Substitutions in a minibinder against a YbhB/YbcL family protein

The target is a YbhB/YbcL family Raf kinase inhibitor-like protein.

Target sequence: MRSRRQQHRASRRSHACVWQALPVAGLLVASQSLAQAGDAGVSTASPAHSGASGTFELHSVALRPSHDVPHAQVYNKGGCSGSNHSPDLSWRNAPPGTKGFAVTVFDPDAPGRGWWHWAVASIPVNVHQLPANASASGFLKSIGAIEARNDYGDDGYGGPCPPAGSAHRYIVTVWALRTQDLRLAAGRPAAMFEHEISVAALAAARIIVTYTR

Starting minibinder sequence: DDGDTPDDREHFKMQVKAIFTFGDEAEYIYQFKLENENEEDQRKLRKYYAKYGDKERREAERARQ

Nothing here was measured, and every structure and outcome is a computed prediction.

The first mutant carries His11Trp/Phe22Ser/Phe32Val, and its predicted binding suffers greatly against the starting design. In the binder's first helix, His11 originally hydrogen-bonds to the backbone of target Pro111, and Phe22 lies against target Arg149, Arg188 and Pro189. Phe32, in the second helix, covers target Ala191 and Met192. The mutant cannot be placed reliably on the target. Losing two aromatic rings and enlarging a third could each contribute, but their effects cannot be separated.

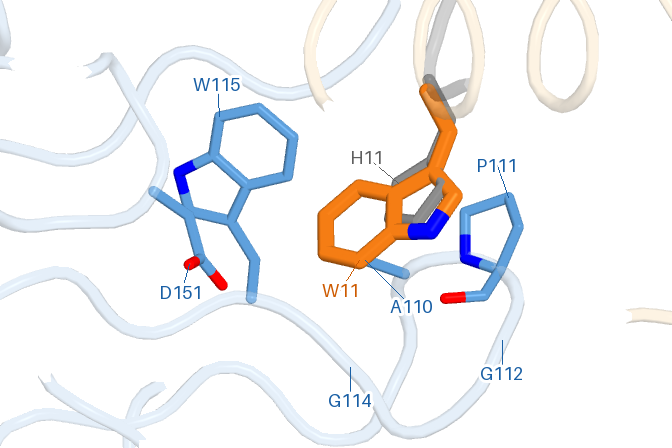
His11Trp near target Pro111 and Trp115, with the old side chain gray, the new one orange and target residues blue. Only one of the repeated predictions is pictured each time, with dashes for its possible hydrogen bonds; the text follows the consensus of the predictions, so the two can differ.

The Phe22Trp mutant's modelled grip is far looser than that of the parent, meaning the best design so far, here still the starting sequence. Phenylalanine fits against target Arg149, Arg188 and Pro189, whereas tryptophan yields no dependable complex. The larger ring may be hard to accommodate as this parent sits on the target.

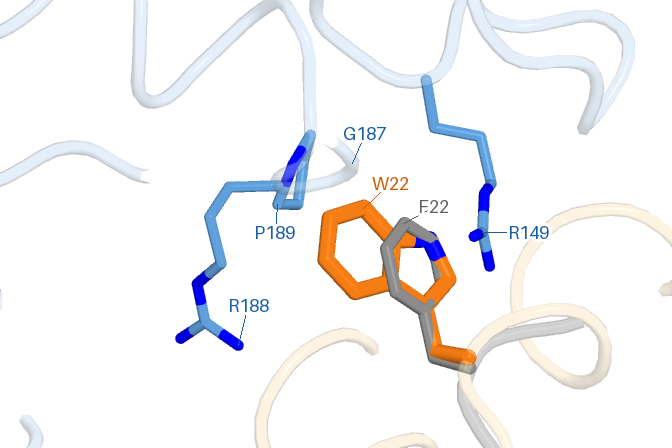
Phe22Trp beside target Arg149, Gly187, Arg188 and Pro189.

Given Lys33Ile, the model expects greatly diminished binding. Lys33, in the binder's second helix, forms a salt bridge with target Asp151, and with isoleucine the binder's position becomes uncertain. A hydrocarbon side chain cannot pair with a carboxylate, so the lost charge pair is the likely cause.

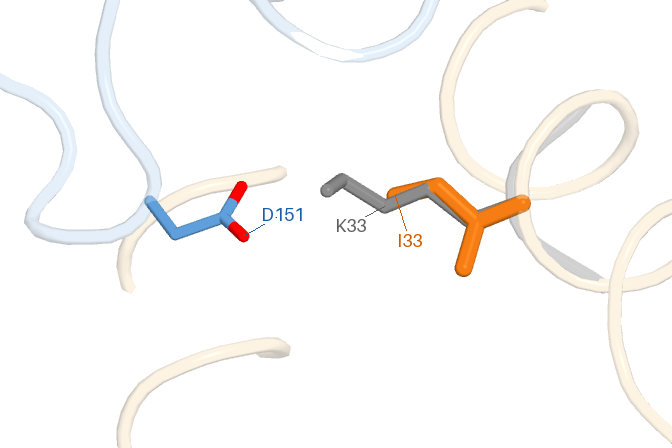
Lys33Ile and target Asp151.

After Glu25Thr, computed binding moves downward relative to the parent. Glu25, also in the binder's second helix, makes a salt bridge with target Arg188. Threonine is shorter and uncharged and presumably cannot keep it, though the mutant's placement is too doubtful to show what it does instead.

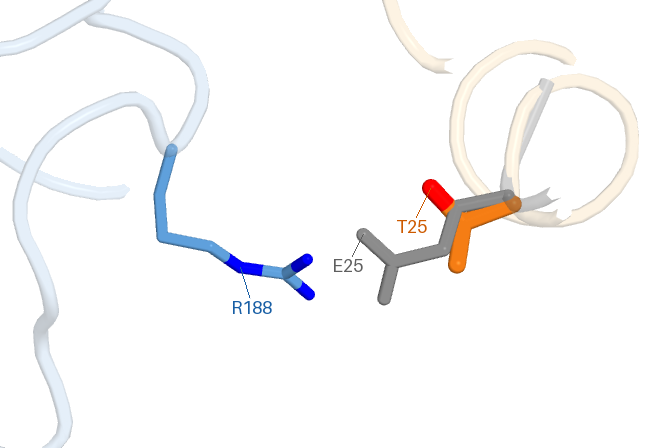
Glu25Thr and target Arg188.

The Asp41Leu substitution sharply reduces predicted affinity. Asp41, in the binder's third helix, rests against target Gly112, and the leucine version finds no convincing orientation. Glycine leaves a loop's polar backbone exposed, which may suit a small polar neighbor better than a greasy one.

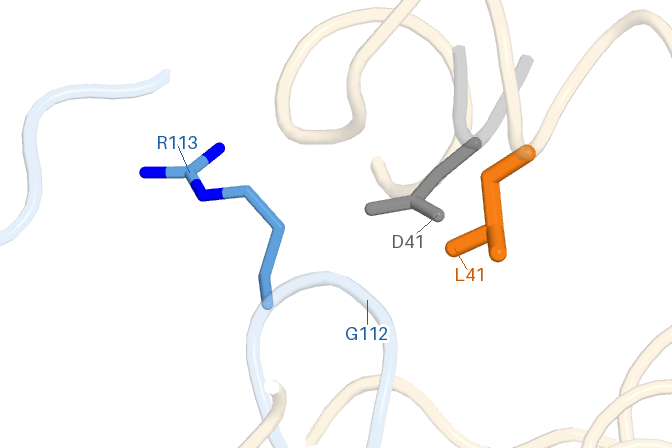
Asp41Leu beside target Gly112 and Arg113.

In the modelled complex, Phe22Tyr/Phe32Ile/Glu37Phe binds less favorably than the parent. It alters both binder rings that cover the target from Arg188 to Met192, along with the binder's loop residue Glu37, which hydrogen-bonds to the backbone of target Arg113. A phenylalanine side chain cannot form such a bond, but the new contacts are unresolved and no single substitution can be blamed.

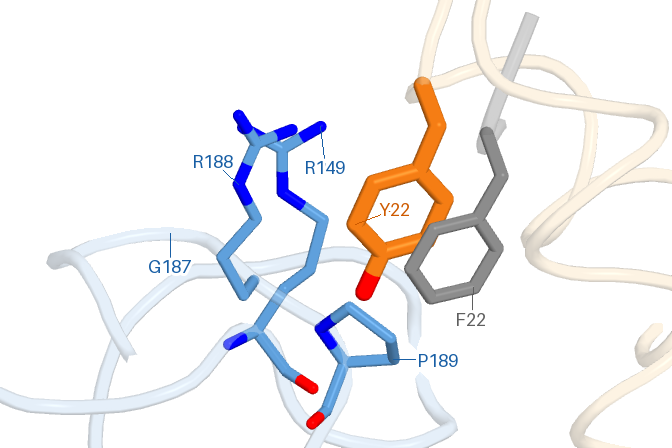
Phe22Tyr among target Arg149, Gly187, Arg188 and Pro189.

With Asp7Ala/Tyr28Ala/Asn36Tyr, predicted binding improves greatly, and this mutant becomes the parent. In the binder's second helix, Asn36 bonds to target Arg113 only through its own backbone. Tyr36 instead lies against target Arg113 and Ala191 and hydrogen-bonds to target Trp116, a good use of a flat ring with a polar tip. The alanines give up contact: binder position 7, in the first helix, goes from resting on target Pro163 to grazing it and Pro111, while position 28 leaves target Met192. The binder also shifts on the target. Tyr36 is a plausible contributor, but this comparison credits only the three together.

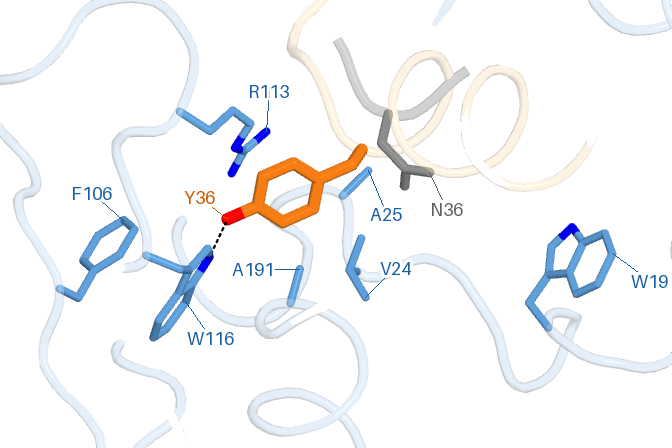
Asn36Tyr with target Phe106, Arg113, Trp116 and Ala191.

The Glu35Asp mutant has a looser predicted grip than the new parent. Neither side chain at this second-helix position keeps a lasting contact with the target, so contacts do not explain the loss. Aspartate is less comfortable in helices than glutamate, which might matter next to binder Tyr36.

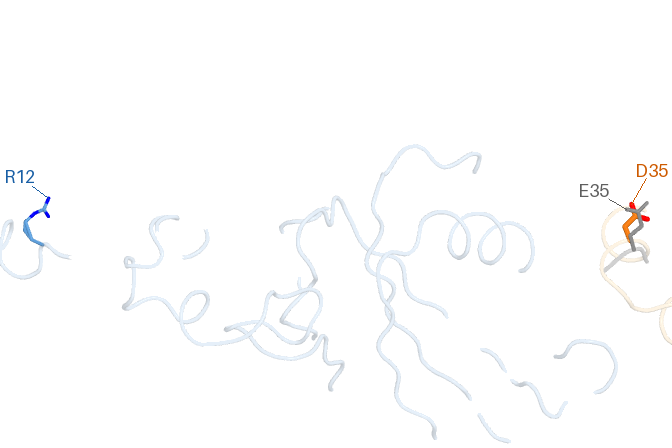
Glu35Asp and target Arg12.

For Ala7Met/Ala28Ile/Glu35Tyr, the model expects much weaker binding. In the parent, binder Ala7 only brushes target Pro111 and Pro163, while binder Ala28 and Glu35 have no consistent partner. All three replacements add bulk, and no trustworthy complex results. The cause is unclear, but a position with little contact should not be assumed to have spare room.

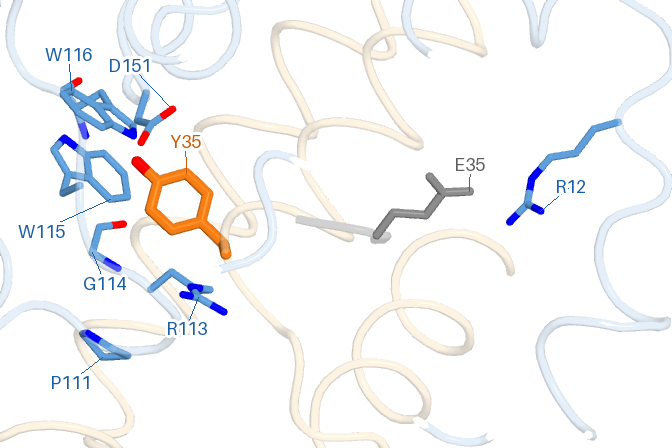
Glu35Tyr with target Arg12, Arg113, Trp115 and Trp116.

Following Phe12Ile, modelled binding moves steeply downward. Phe12, in the binder's first helix, only skims target Pro111 and Gly112, yet with isoleucine the binding mode is no longer well defined. So light a contact hardly explains the loss. The ring may instead help hold the binder's own helices together.

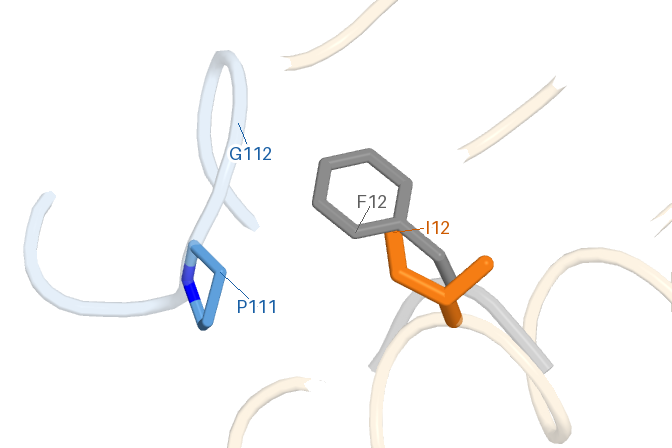
Phe12Ile near target Pro111 and Gly112.

The Ala18Leu/Phe32Tyr/Glu39Asp substitutions greatly reduce computed affinity. In the parent, first-helix Ala18 sits at the edge of contact with target Asp151, Tyr152 and Gly153. Binder Phe32 nestles among target Trp19, Pro189, Ala191 and Met192, and binder Glu39, in the third helix, has no stable target partner. The mutant's arrangement is uncertain. Leucine could crowd the target loop, or tyrosine could push a hydroxyl into a nonpolar patch.

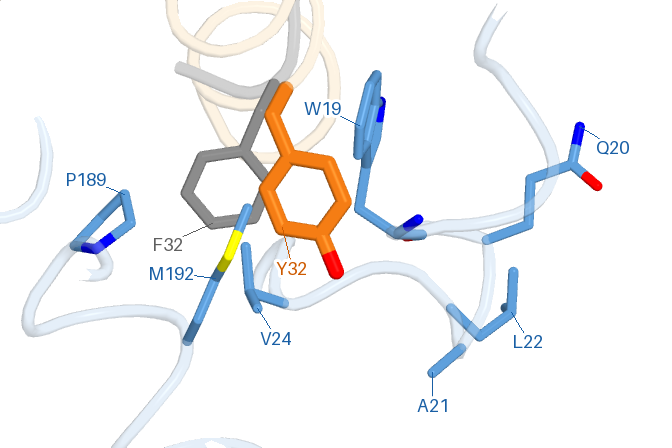
Phe32Tyr with target Trp19, Leu22, Pro189 and Met192.

In simulations of the complex, Phe22His/Tyr36Glu/Glu39Ser binds far less favorably than the parent. Histidine puts a smaller, more polar ring where binder Phe22 meets target Arg149 and Pro189, and glutamate removes the ring that reaches target Arg113, Trp116 and Ala191. No reliable new contacts emerge. These two are likelier culprits than the change at position 39, though none is isolated here.

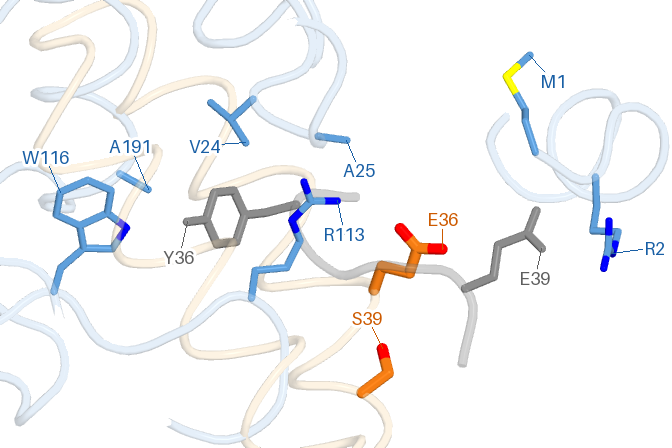
Tyr36Glu and Glu39Ser, drawn with target Arg113, Trp116 and Ala191.

With Tyr36Lys alone, predicted binding suffers badly. The model no longer settles on a complex once binder Tyr36 is gone. Lysine has no flat surface to lay against target Arg113 and Ala191, and it brings a positive charge near that arginine. This single substitution shows that the parent's predicted binding depends on the tyrosine.

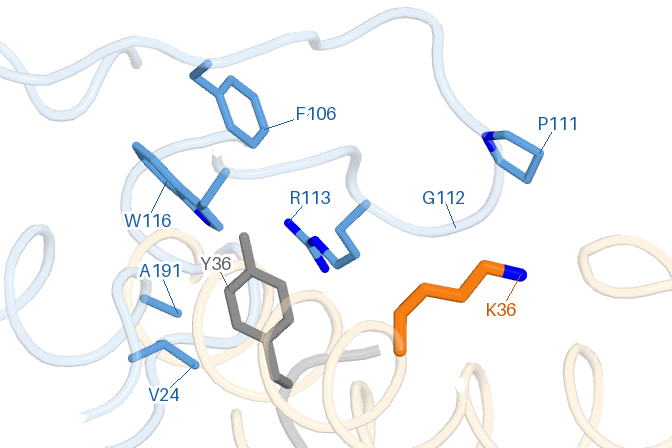
Tyr36Lys near target Phe106, Arg113, Trp116 and Ala191.

The Phe12Tyr/Phe22Leu/Glu37Arg mutant is expected to grip much more loosely than the parent. It adds a hydroxyl to the binder ring near target Pro111, removes the ring lying on target Arg149 and Pro189, and reverses the charge of the residue bonded to the backbone of target Arg113. Repulsion between arginines is one possible cause, but there is no dependable structure to check it against.

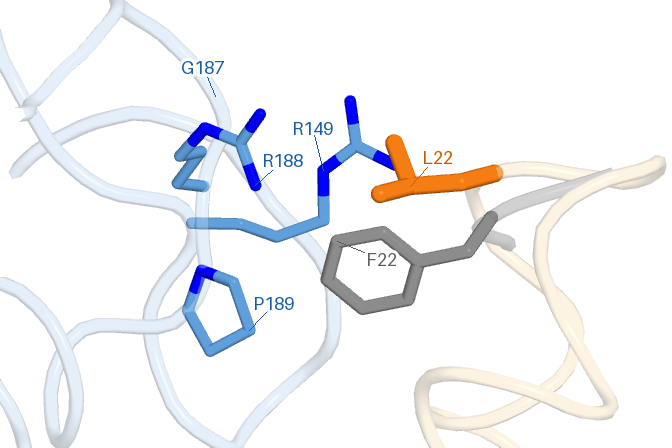
Phe22Leu beside target Arg149, Gly187, Arg188 and Pro189.

Given Gly3Asp/Phe32Leu/Tyr36Glu, the model expects severely diminished binding. Gly3, in a loop near the binder's amino terminus, makes no regular target contact, whereas binder Phe32 and Tyr36 both lean on target Ala191 and its surroundings. The mutant's placement is unresolved. Removing both rings probably strips much of that packing, although their shares are unknown.

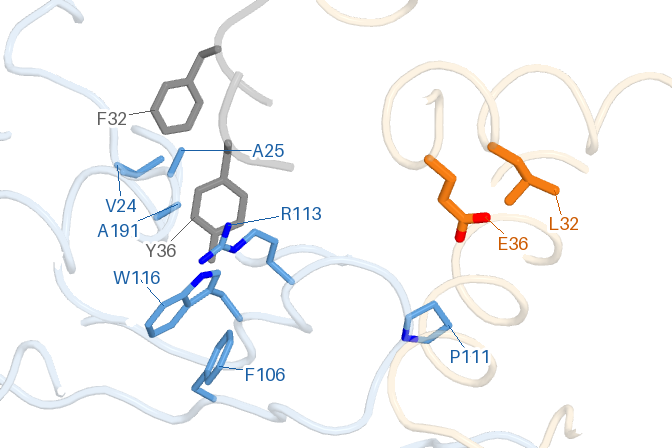
Tyr36Glu and Phe32Leu, drawn with target Phe106, Arg113, Trp116 and Ala191.

When Phe22Trp is made in the current parent, predicted binding moves upward, and the substitution is carried forward. Trp22 keeps phenylalanine's contacts with target Arg149 and Pro189 and adds a hydrogen bond to the backbone of target Gly187, which an indole NH can donate and a phenyl ring cannot. The binder shifts, and its Gln15 gains a hydrogen bond to target Asp151. This same substitution is strongly unfavorable in the starting design. The repositioning that accompanies Asp7Ala/Tyr28Ala/Asn36Tyr may make room for the larger ring.

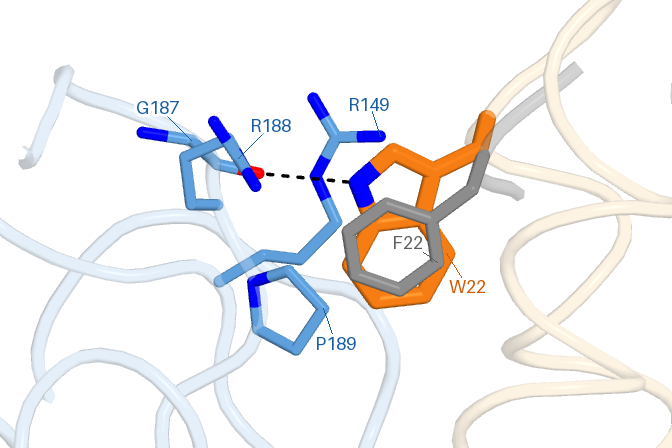
Phe22Trp with target Arg149, Gly187, Arg188 and Pro189.

The Ala28Tyr substitution, which restores a starting residue, reduces predicted affinity relative to the Trp22 parent. Binder Ala28 has no persistent target contact. The tyrosine does not recover its earlier seat on target Met192 and merely grazes target His15, Trp19 and Arg188 as the binder moves. Its bulk seems to interfere with the parent's orientation.

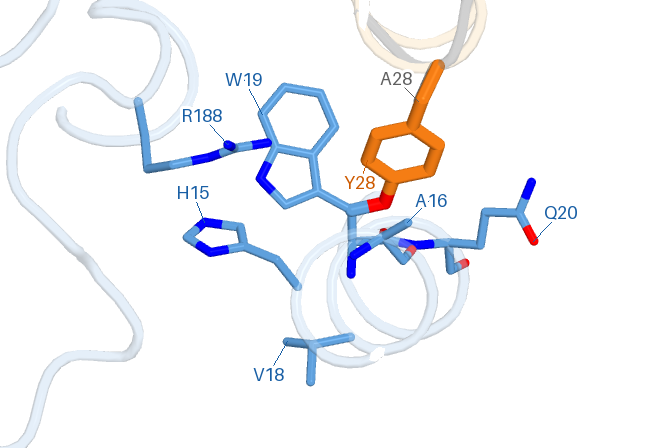
Ala28Tyr near target His15, Trp19 and Arg188.

In the modelled complex, Tyr36Gln binds far less favorably than the parent. Binder Tyr36 lies against target Arg113 and Ala191 and hydrogen-bonds to target Trp116, while glutamine leaves the binder without a clear placement. Glutamine is neutral and can form hydrogen bonds, so its result, taken with lysine's, suggests that the ring's shape and reach matter beyond charge or polarity.

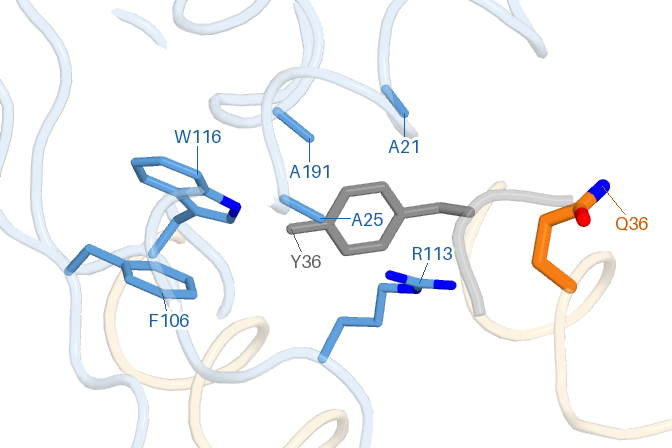
Tyr36Gln with target Phe106, Arg113, Trp116 and Ala191.

The best design overall is Asp7Ala/Phe22Trp/Tyr28Ala/Asn36Tyr. Its predicted binding is far better than that of the starting design, and its interface is modelled with confidence.

Final sequence: DDGDTPADREHFKMQVKAIFTWGDEAEAIYQFKLEYENEEDQRKLRKYYAKYGDKERREAERARQ

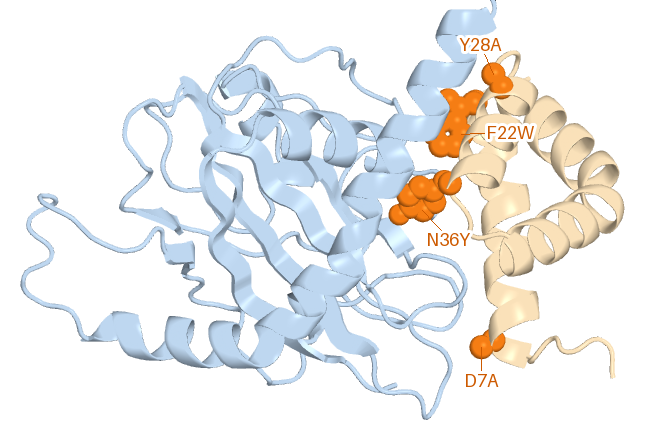
The whole final complex, with the target pale blue, the binder pale orange and the side chains that differ from the start as orange spheres.

Against this target, the predictions favor aromatic side chains laid on a largely loop-built surface, especially rings that also offer a hydrogen bond. Binder position 36 does best with tyrosine, reaching target Arg113, Trp116 and Ala191. Position 22 favors tryptophan against target Arg149, Gly187 and Pro189, though that benefit appears only with binder Ala7, Ala28 and Tyr36 in place. Phenylalanine at position 32 covers target Pro189, Ala191 and Met192, and every mutant replacing it fares worse, always alongside other substitutions.

Around these rings, the predictions favor keeping the polar contacts, notably binder Lys33 with target Asp151 and binder Asp41 beside target Gly112. Binder Glu25 is preferred to threonine in the starting design, although its salt bridge is absent from the final interface. The binder's His11, Met14 and Gln15 gather on target Trp115, its Thr21 bonds to target Arg149, and its Glu37 bonds to target Arg113, but none of these is tested alone.

The predictions disfavor lysine or glutamine at binder position 36, hydrophobic replacements at 33 and 41, and a return to tyrosine at 28. They also favor leaving binder Phe12 and Glu35 as they are, even though both make little or no contact with the target.